# Side-chain chemistry of a minibinder interface with a blue-light sensor

The target is the Roseobacteraceae protein "sensors of blue-light using FAD", or possibly one domain of it.

Target sequence: MLFQTMYISRSIHPQGHLSDLEIMEIATQTNQGIGITGVLLRDKQRFLQIVEGDKAQIETLLDKIQSDQRHYDVQVLFSRKLTQRNFEDWAMAYAEIEPGVFDQFTELKFSDQLVLEDGLSRIRQHLPATQ

Starting minibinder: MKRKAVLILRSEDPEEIRERLYEIALRRYRKGVIIDFKNLEDVEKYVEEKLEEYIRKGSGEVIVYLY

The predicted pose of the binder on its target:
Amino acid sequence: MLFQTMYISRSIHPQGHLSDLEIMEIATQTNQGIGITGVLLRDKQRFLQIVEGDKAQIETLLDKIQSDQRHYDVQVLFSRKLTQRNFEDWAMAYAEIEPGVFDQFTELKFSDQLVLEDGLSRIRQHLPATQ
Amino acid sequence: MKRKAVLILRSEDPEEIRERLYEIALRRYRKGVIIDFKNLEDVEKYVEEKLEEYIRKGSGEVIVYLY
Repeated sequence: MLFQTMYISRSIHPQGHLSDLEIMEIATQTNQGIGITGVLLRDKQRFLQIVEGDKAQIETLLDKIQSDQRHYDVQVLFSRKLTQRNFEDWAMAYAEIEPGVFDQFTELKFSDQLVLEDGLSRIRQHLPATQ
Repeated sequence: MKRKAVLILRSEDPEEIRERLYEIALRRYRKGVIIDFKNLEDVEKYVEEKLEEYIRKGSGEVIVYLY
């Protein structure tokens, strides 16, 4: 069962700290092995992450995310069943963005399917083309 | 086929970008996970190429693939 989850959190480190690379190295290796795809957005103080994969794998990953000491104030914004991945080509894509851009994604009306899909498409546009 | 992984770093300061690129490349060289870095000269060339691309594009971003 394919699921998608979005959460936000606050990093204990400033943007550019080496811990973000460490997160990406571990996330890439793990996600390759268990078929998770996603994106990790970073502004000066916050993370926003979207992950997609098997429901059981996503649930296990969320437990680890909520216990990770490198961030705090973890808030899951939505979890939903998917029929098609939004970030299929990415074991993980990390992008540093400005706070105003970050807020555009966190203020989406997640109950409105068209608004949500448009927001996800705009996030993908921050990533390099893969096809 | 393995899925991709990427870092999109953002800064308006070229010196900050250079320092971050160097730290990333050096870490990956020391870990031996990328065959393209056979010595420190390869690391320096990588950083110079990425920095030149950053300057030429003027976008405030640099793209680093982790695969």

Every structure and every effect on binding reported here comes from computation, not from measurement.

## The first strand and its neighbours

Trial 1 applies Val6→Ile/Glu23→Gln to the starting design, the initial baseline. Binder Val6, on the first strand, lies against target Trp90, Ala93 and Pro128 and shares backbone hydrogen bonds with Met92 and Tyr94; binder Glu23, on the first helix, meets target Leu18. Predicted affinity is essentially unchanged, and neither mutation is kept. Isoleucine reproduces the valine's contacts while glutamine only grazes Leu18, suggesting that the extra carbon at position 6 adds little.

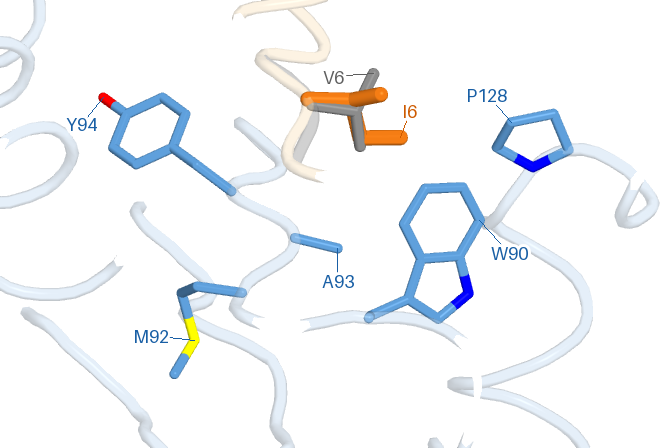
Val6→Ile, with the old side chain in gray, the new one in orange, and target residues including Trp90, Ala93 and Pro128 in blue. The close-ups each come from a single predicted structure, whose polar contacts are dashed; the text counts only contacts that most of the models share.

Trial 2, Ala5→Val/Leu66→Arg, changes a strand alanine touching target Thr28 and a loop leucine touching target Met24. Computed binding stays level. Valine retains Thr28, while arginine turns to target Pro128 and hydrogen-bonds to the Ala129 backbone. Binder Tyr65 takes over the Met24 contact, which may compensate for the missing leucine.

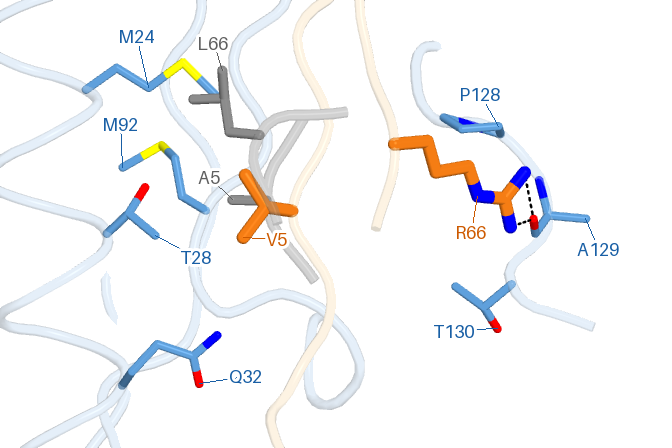
Ala5→Val/Leu66→Arg among target Met24, Thr28, Pro128 and Ala129.

In trial 3, Arg10→Ser/Glu23→Arg replaces a strand arginine that contacts target Glu96 and forms a salt bridge with Glu98, along with the glutamate beside target Leu18. The predicted effect is neutral. Serine preserves the backbone hydrogen bond to Glu96, and the new arginine finds no lasting partner. Both the Glu98 bridge and this Leu18 contact appear dispensable.

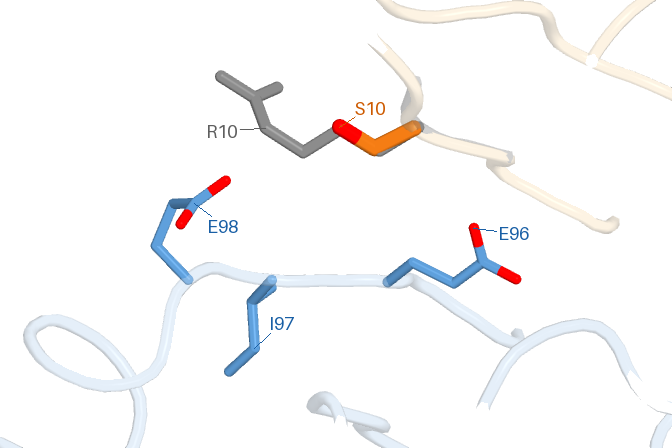
Arg10→Ser beside target Glu96, Ile97 and Glu98.

Trial 4, Arg10→Tyr/Arg20→His, alters the same strand arginine and a helix arginine that forms a salt bridge with target Glu96. Predicted affinity decreases sharply. Tyrosine hydrogen-bonds to target Glu98 and histidine meets target Gly16, but both salt bridges vanish, and binder Glu12 now sits near the like-charged Glu98. Since serine is tolerated at position 10, the likelier causes are the tyrosine's bulk or the further loss of positive charge beside this acidic patch.

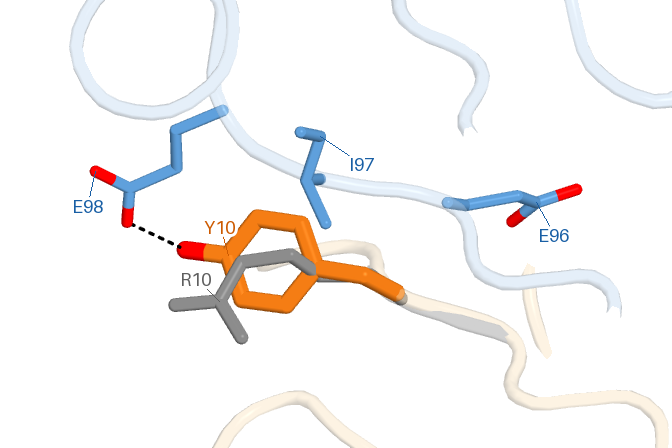
Arg10→Tyr beside target Glu96, Ile97 and Glu98.

Trial 5 combines Val6→Ile/Glu23→Ala, revisiting the valine against target Trp90, Ala93 and Pro128 and the glutamate against target Leu18. The design matches the baseline in silico. Isoleucine again keeps the valine's partners, and alanine hardly reaches Leu18, further evidence that the side chain at position 23 contributes little.

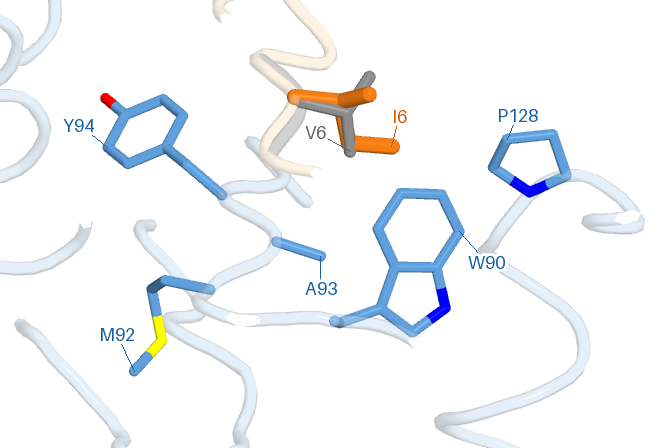
Val6→Ile with target Trp90, Met92, Ala93, Tyr94 and Pro128.

Trial 6, Leu7→Met/Tyr65→Val, replaces a first-strand leucine resting against target Met24 and Tyr94 and a second-strand tyrosine against target Trp90. There is no clear predicted gain or loss. The flexible methionine additionally reaches target Asp20 and Leu21, whereas valine loses touch with the target. The two changes may offset each other, or both may be unimportant.

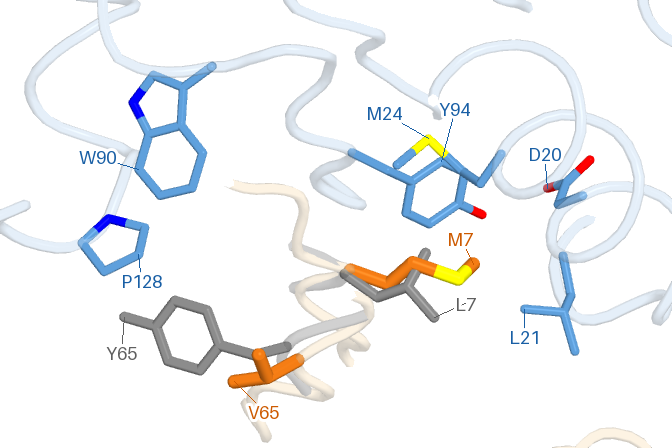
Leu7→Met/Tyr65→Val among target Asp20, Leu21, Met24, Trp90 and Tyr94.

## Strand positions facing target Trp90, Thr28 and Ala95

Trial 7 introduces Lys4→His/Ala5→Lys. Binder Lys4 leans on target Trp90 and pairs with the backbone of Asp89 and Ala91, while binder Ala5 faces target Thr28. The result is a large predicted loss. Histidine adds contacts with target Met92 and Thr130, and the new lysine hydrogen-bonds to target Gln32, but binder Arg3 loses its backbone bond to that glutamine. A long, charged residue at position 5 may disturb the strand's seating, although the histidine could also be responsible.

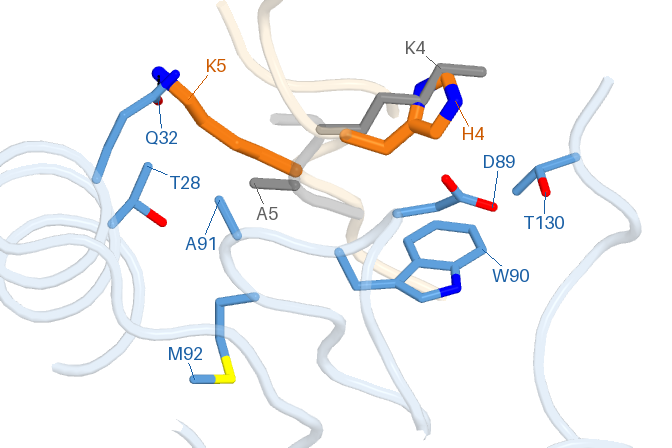
Lys4→His/Ala5→Lys near target Thr28, Gln32, Asp89, Trp90 and Thr130.

In trial 8, Ala5→Leu/Glu23→Trp enlarges the residues touching target Thr28 and Leu18, respectively. Computed binding goes down. Leucine spreads over target Met24, Ala27, Thr28, Ala91 and Met92, while tryptophan makes no persistent contact. Binder Val6 loses target Pro128, and binder Arg27 its salt bridge to target Glu22, so the added bulk may displace neighbours from useful positions.

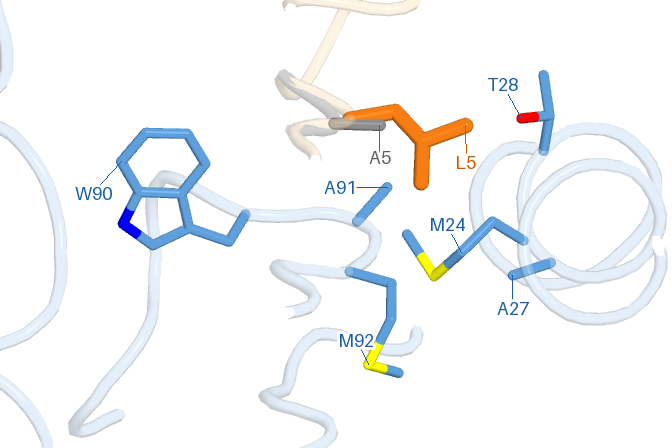
Ala5→Leu among target Met24, Ala27, Thr28, Ala91 and Met92.

Trial 9, Leu7→Ile/Ile8→Met, changes the leucine against target Met24 and Tyr94 and the adjacent isoleucine against target Ala95, Leu127 and Pro128. This variant underperforms in silico. Both positions keep their partners and methionine adds target His126, but salt bridges to target Glu88 and Glu22 disappear elsewhere. The local contacts do not explain the loss, though moving a β-branched side chain could subtly alter the strand's fit.

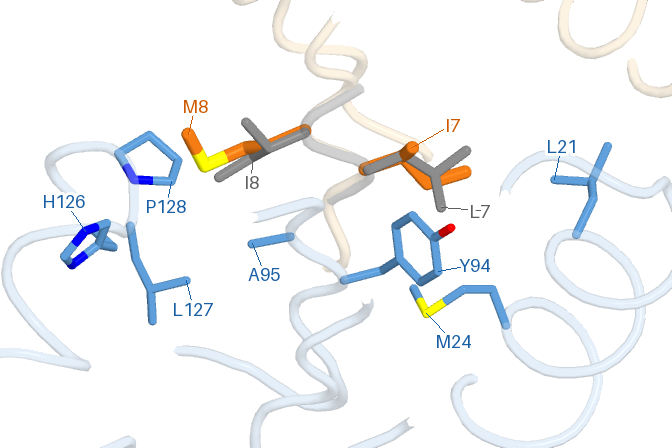
Leu7→Ile/Ile8→Met with target Met24, Tyr94, Ala95, His126 and Leu127.

Trial 10, Val6→Ala/Arg10→Ala, trims the valine against target Trp90, Ala93 and Pro128 and the arginine bridging to target Glu98. Predicted affinity holds steady. Binder Ala6 keeps Trp90 but gives up Ala93 and Pro128, and the Glu98 bridge is gone. The backbone hydrogen bonds survive at both positions, suggesting that strand pairing matters more here than side-chain reach.

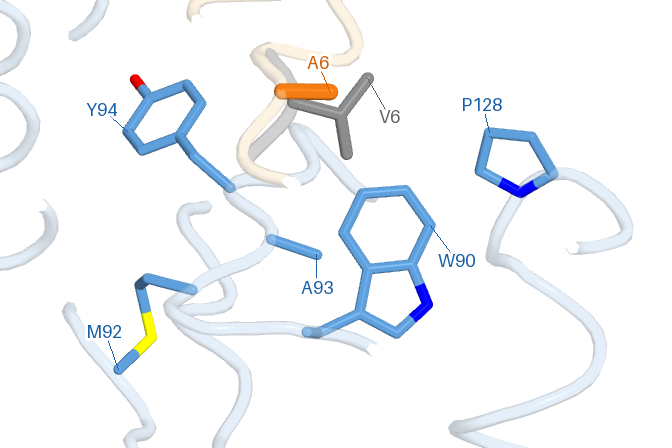
Val6→Ala facing target Trp90, Ala93 and Pro128.

## The target helix and the adjoining strand

Trial 11 makes Lys4→Arg/Arg27→Ala. The lysine lies along target Trp90, while the helix arginine touches target Leu21 and forms salt bridges with Glu22 and Glu25. The predicted effect is negligible. Binder Arg4 behaves like the lysine, and binder Ala27 merely brushes target Leu18 and Leu21. Binder Arg28 now contacts Leu21, perhaps covering for its shortened neighbour.

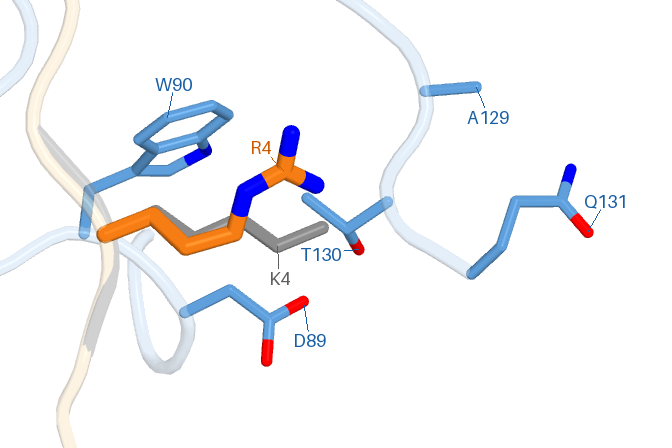
Lys4→Arg near target Asp89, Trp90 and Thr130.

Trial 12, Leu7→Met/Val33→Leu, changes the leucine against target Met24 and Tyr94 and a loop valine with no regular target contact. Predicted affinity increases, and both mutations enter the baseline. Methionine again extends to target Asp20 and Leu21, the new leucine skims target Glu25, and binder Arg28 and Leu66 also meet Leu21. Fuller burial of that hydrophobic residue is a plausible reason, but methionine brings no gain alongside Tyr65→Val, so neither mutation can take sole credit.

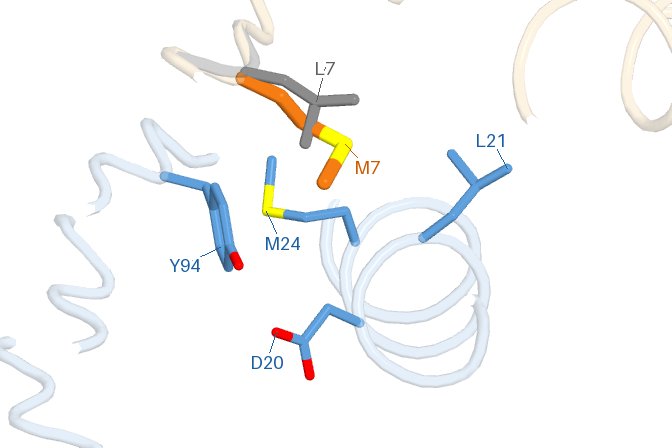
Leu7→Met among target Asp20, Leu21, Met24 and Tyr94.

Trial 13 adds Lys4→Val/Ile8→Ser to this baseline, in which the lysine touches target Trp90 and the isoleucine touches target Ala95 and Leu127. The predicted effect is negative. Backbone pairing persists and valine keeps Trp90, but serine loses Leu127, and binder Met7 withdraws from target Asp20. A small polar side chain probably fills the hydrophobic site at position 8 poorly, though the valine may share the blame.

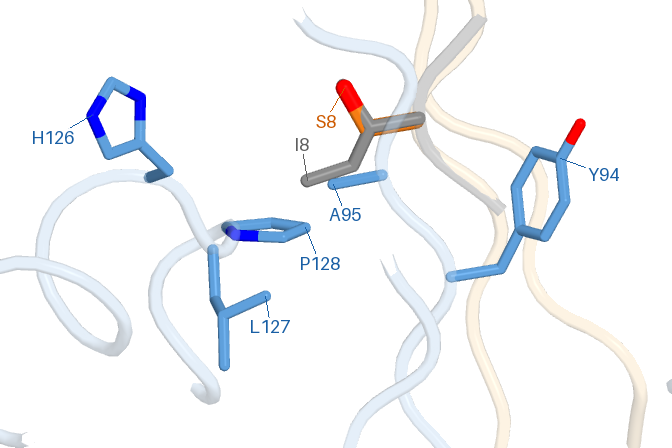
Ile8→Ser near target Ala95, Leu127 and Pro128.

In trial 14, Ala5→Leu/Ile24→Asn replaces the alanine facing target Thr28 and a helix isoleucine against target Leu21. A predicted loss follows. Leucine adds target Ala27 and Ala91, and binder Val6 once more parts from target Pro128, consistent with crowding at position 5. Asparagine still touches Leu21, but its polar amide is presumably a poorer partner for a leucine.

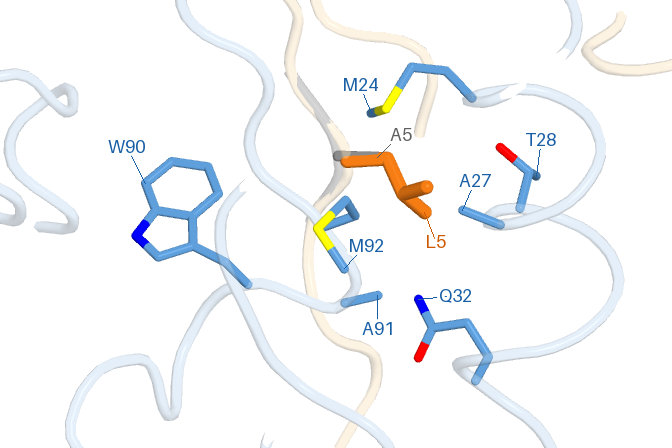
Ala5→Leu beside target Ala27, Thr28 and Ala91.

Trial 15, Val6→Arg/Lys31→Tyr, alters the valine against target Trp90, Ala93 and Pro128 and a helix lysine bridging to target Glu25. Computed binding goes down steeply. Arginine hydrogen-bonds to the Pro128 backbone but loses Ala93 and the backbone bond to target Met92, while tyrosine has no stable partner. Isoleucine and alanine both preserve that bond, which points to disrupted strand pairing, although the mutations are not tested separately.

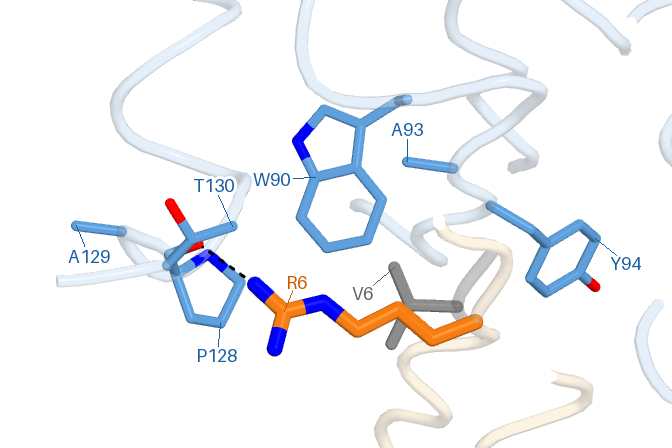
Val6→Arg among target Trp90, Ala93, Tyr94 and Pro128.

## The binder's tail, helix face and strands

Trial 16 introduces Lys57→Ala/Tyr67→Asn. The lysine, on the second helix, makes no sustained target contact, and the terminal tyrosine rests on target Thr28. The design outperforms the baseline in silico and replaces it. Alanine remains out of contact, and asparagine only grazes target Thr28 and Gln32. Contacts elsewhere are lost, including binder Leu66 with target Leu21, so the contacts offer no explanation for this gain.

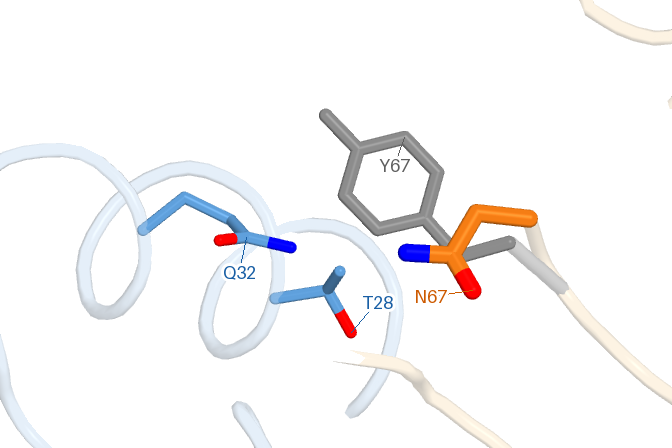
Tyr67→Asn near target Thr28 and Gln32.

Trial 17, Lys4→Arg/Arg27→Tyr, changes the lysine along target Trp90 and the arginine that now touches target Leu18 and Leu21 and bridges to Glu22. Computed binding scarcely moves. Binder Arg4 keeps the lysine's contacts, and tyrosine lies across Leu18, Leu21 and Glu22. Its ring may make up for the lost salt bridges, including that between binder Lys31 and target Glu25.

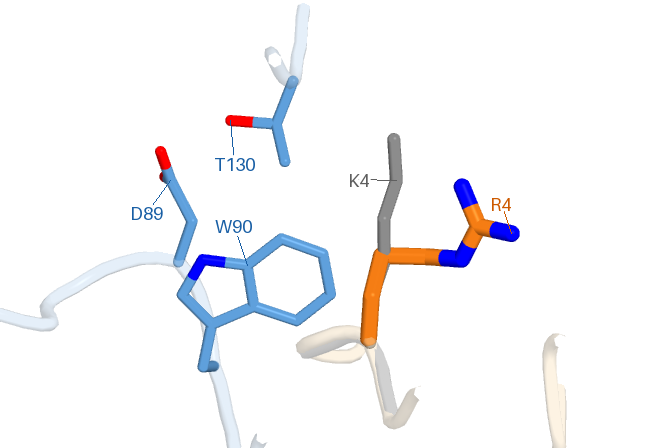
Lys4→Arg with target Asp89, Trp90 and Thr130.

In trial 18, Lys4→Arg/Ile8→Val pairs the same substitution beside target Trp90 with a shortening of the isoleucine against target Ala95, Leu127 and Pro128. Predicted affinity is about the same. Valine loses Leu127 but keeps Ala95, Pro128 and the backbone pairing. Set against serine and methionine, this suggests that a hydrophobic, β-branched shape matters more than reaching Leu127.

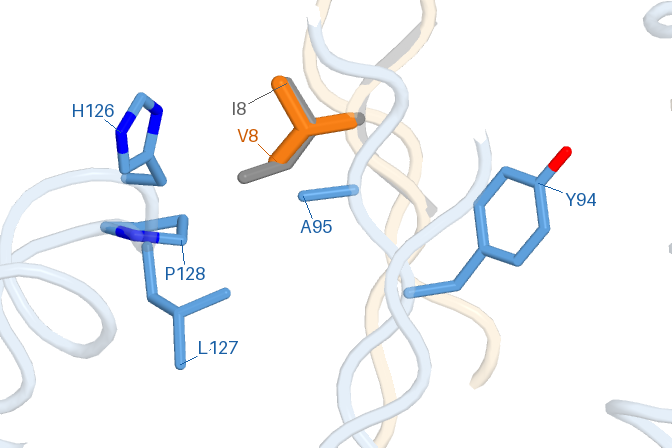
Ile8→Val near target Ala95, Leu127 and Pro128.

Trial 19, Arg27→Tyr/Glu61→Lys, replaces the arginine facing target Leu18, Leu21 and Glu22 and reverses a second-strand charge that has no consistent target partner. The variant performs on a par with the baseline in silico. Tyrosine again covers the arginine's site, and the new lysine stays unengaged. Binder Lys31 again loses its bridge to target Glu25, which therefore seems inessential.

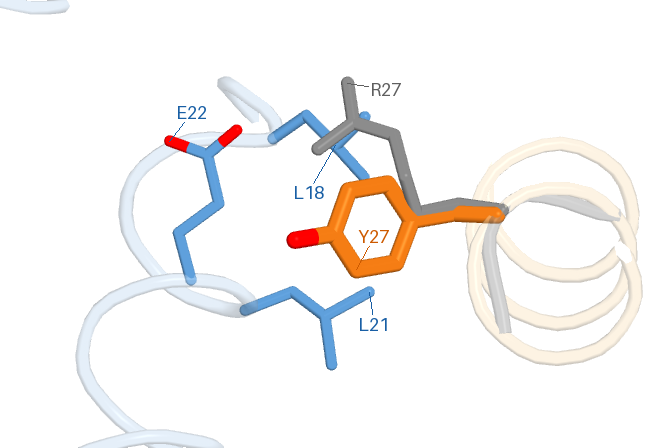
Arg27→Tyr beside target Leu18, Leu21 and Glu22.

## The interface as a whole

The best design is that of trial 16, carrying Leu7→Met/Val33→Leu/Lys57→Ala/Tyr67→Asn. Its predicted affinity exceeds that of the starting design, and its interface is modelled with confidence.

Final minibinder: MKRKAVMILRSEDPEEIRERLYEIALRRYRKGLIIDFKNLEDVEKYVEEKLEEYIRAGSGEVIVYLN

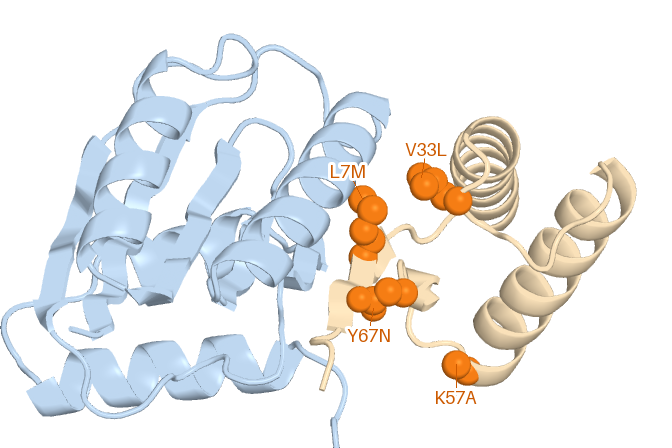
The final complex, with the target in pale blue, the binder in pale orange and the side chains that differ from the start as orange spheres.

The predictions favor a binder strand, spanning positions 4 to 10, that hydrogen-bonds along target Asp89 to Glu96, with binder Arg3 lying against target Trp90 and its neighbours at one end. Because all mutations come in pairs, individual preferences remain inferences. Position 4 accepts lysine or arginine, position 5 a small residue such as alanine or valine, and position 6 alanine, valine or isoleucine. At position 7, methionine reaches target Asp20 and Leu21 as well as Met24 and Tyr94, and it gives a predicted gain together with binder Leu33. Position 8 suits isoleucine or valine.

On the binder's first helix, the predictions favor retaining Arg20 opposite target Glu96 and a hydrophobic residue at position 24 opposite target Leu21. Binder positions 10, 23 and 27 tolerate several replacements, and the pair Ala57 and Asn67 is favored for reasons that remain unclear.

The changes to avoid are those that accompany predicted losses: leucine or lysine at position 5, arginine at 6, serine or methionine at 8, asparagine at 24, and tyrosine at 10 combined with histidine at 20. Their partner mutations also remain suspect. Several of these variants make new contacts, so the modelled interface appears to reward a well-seated strand more than added side-chain bulk.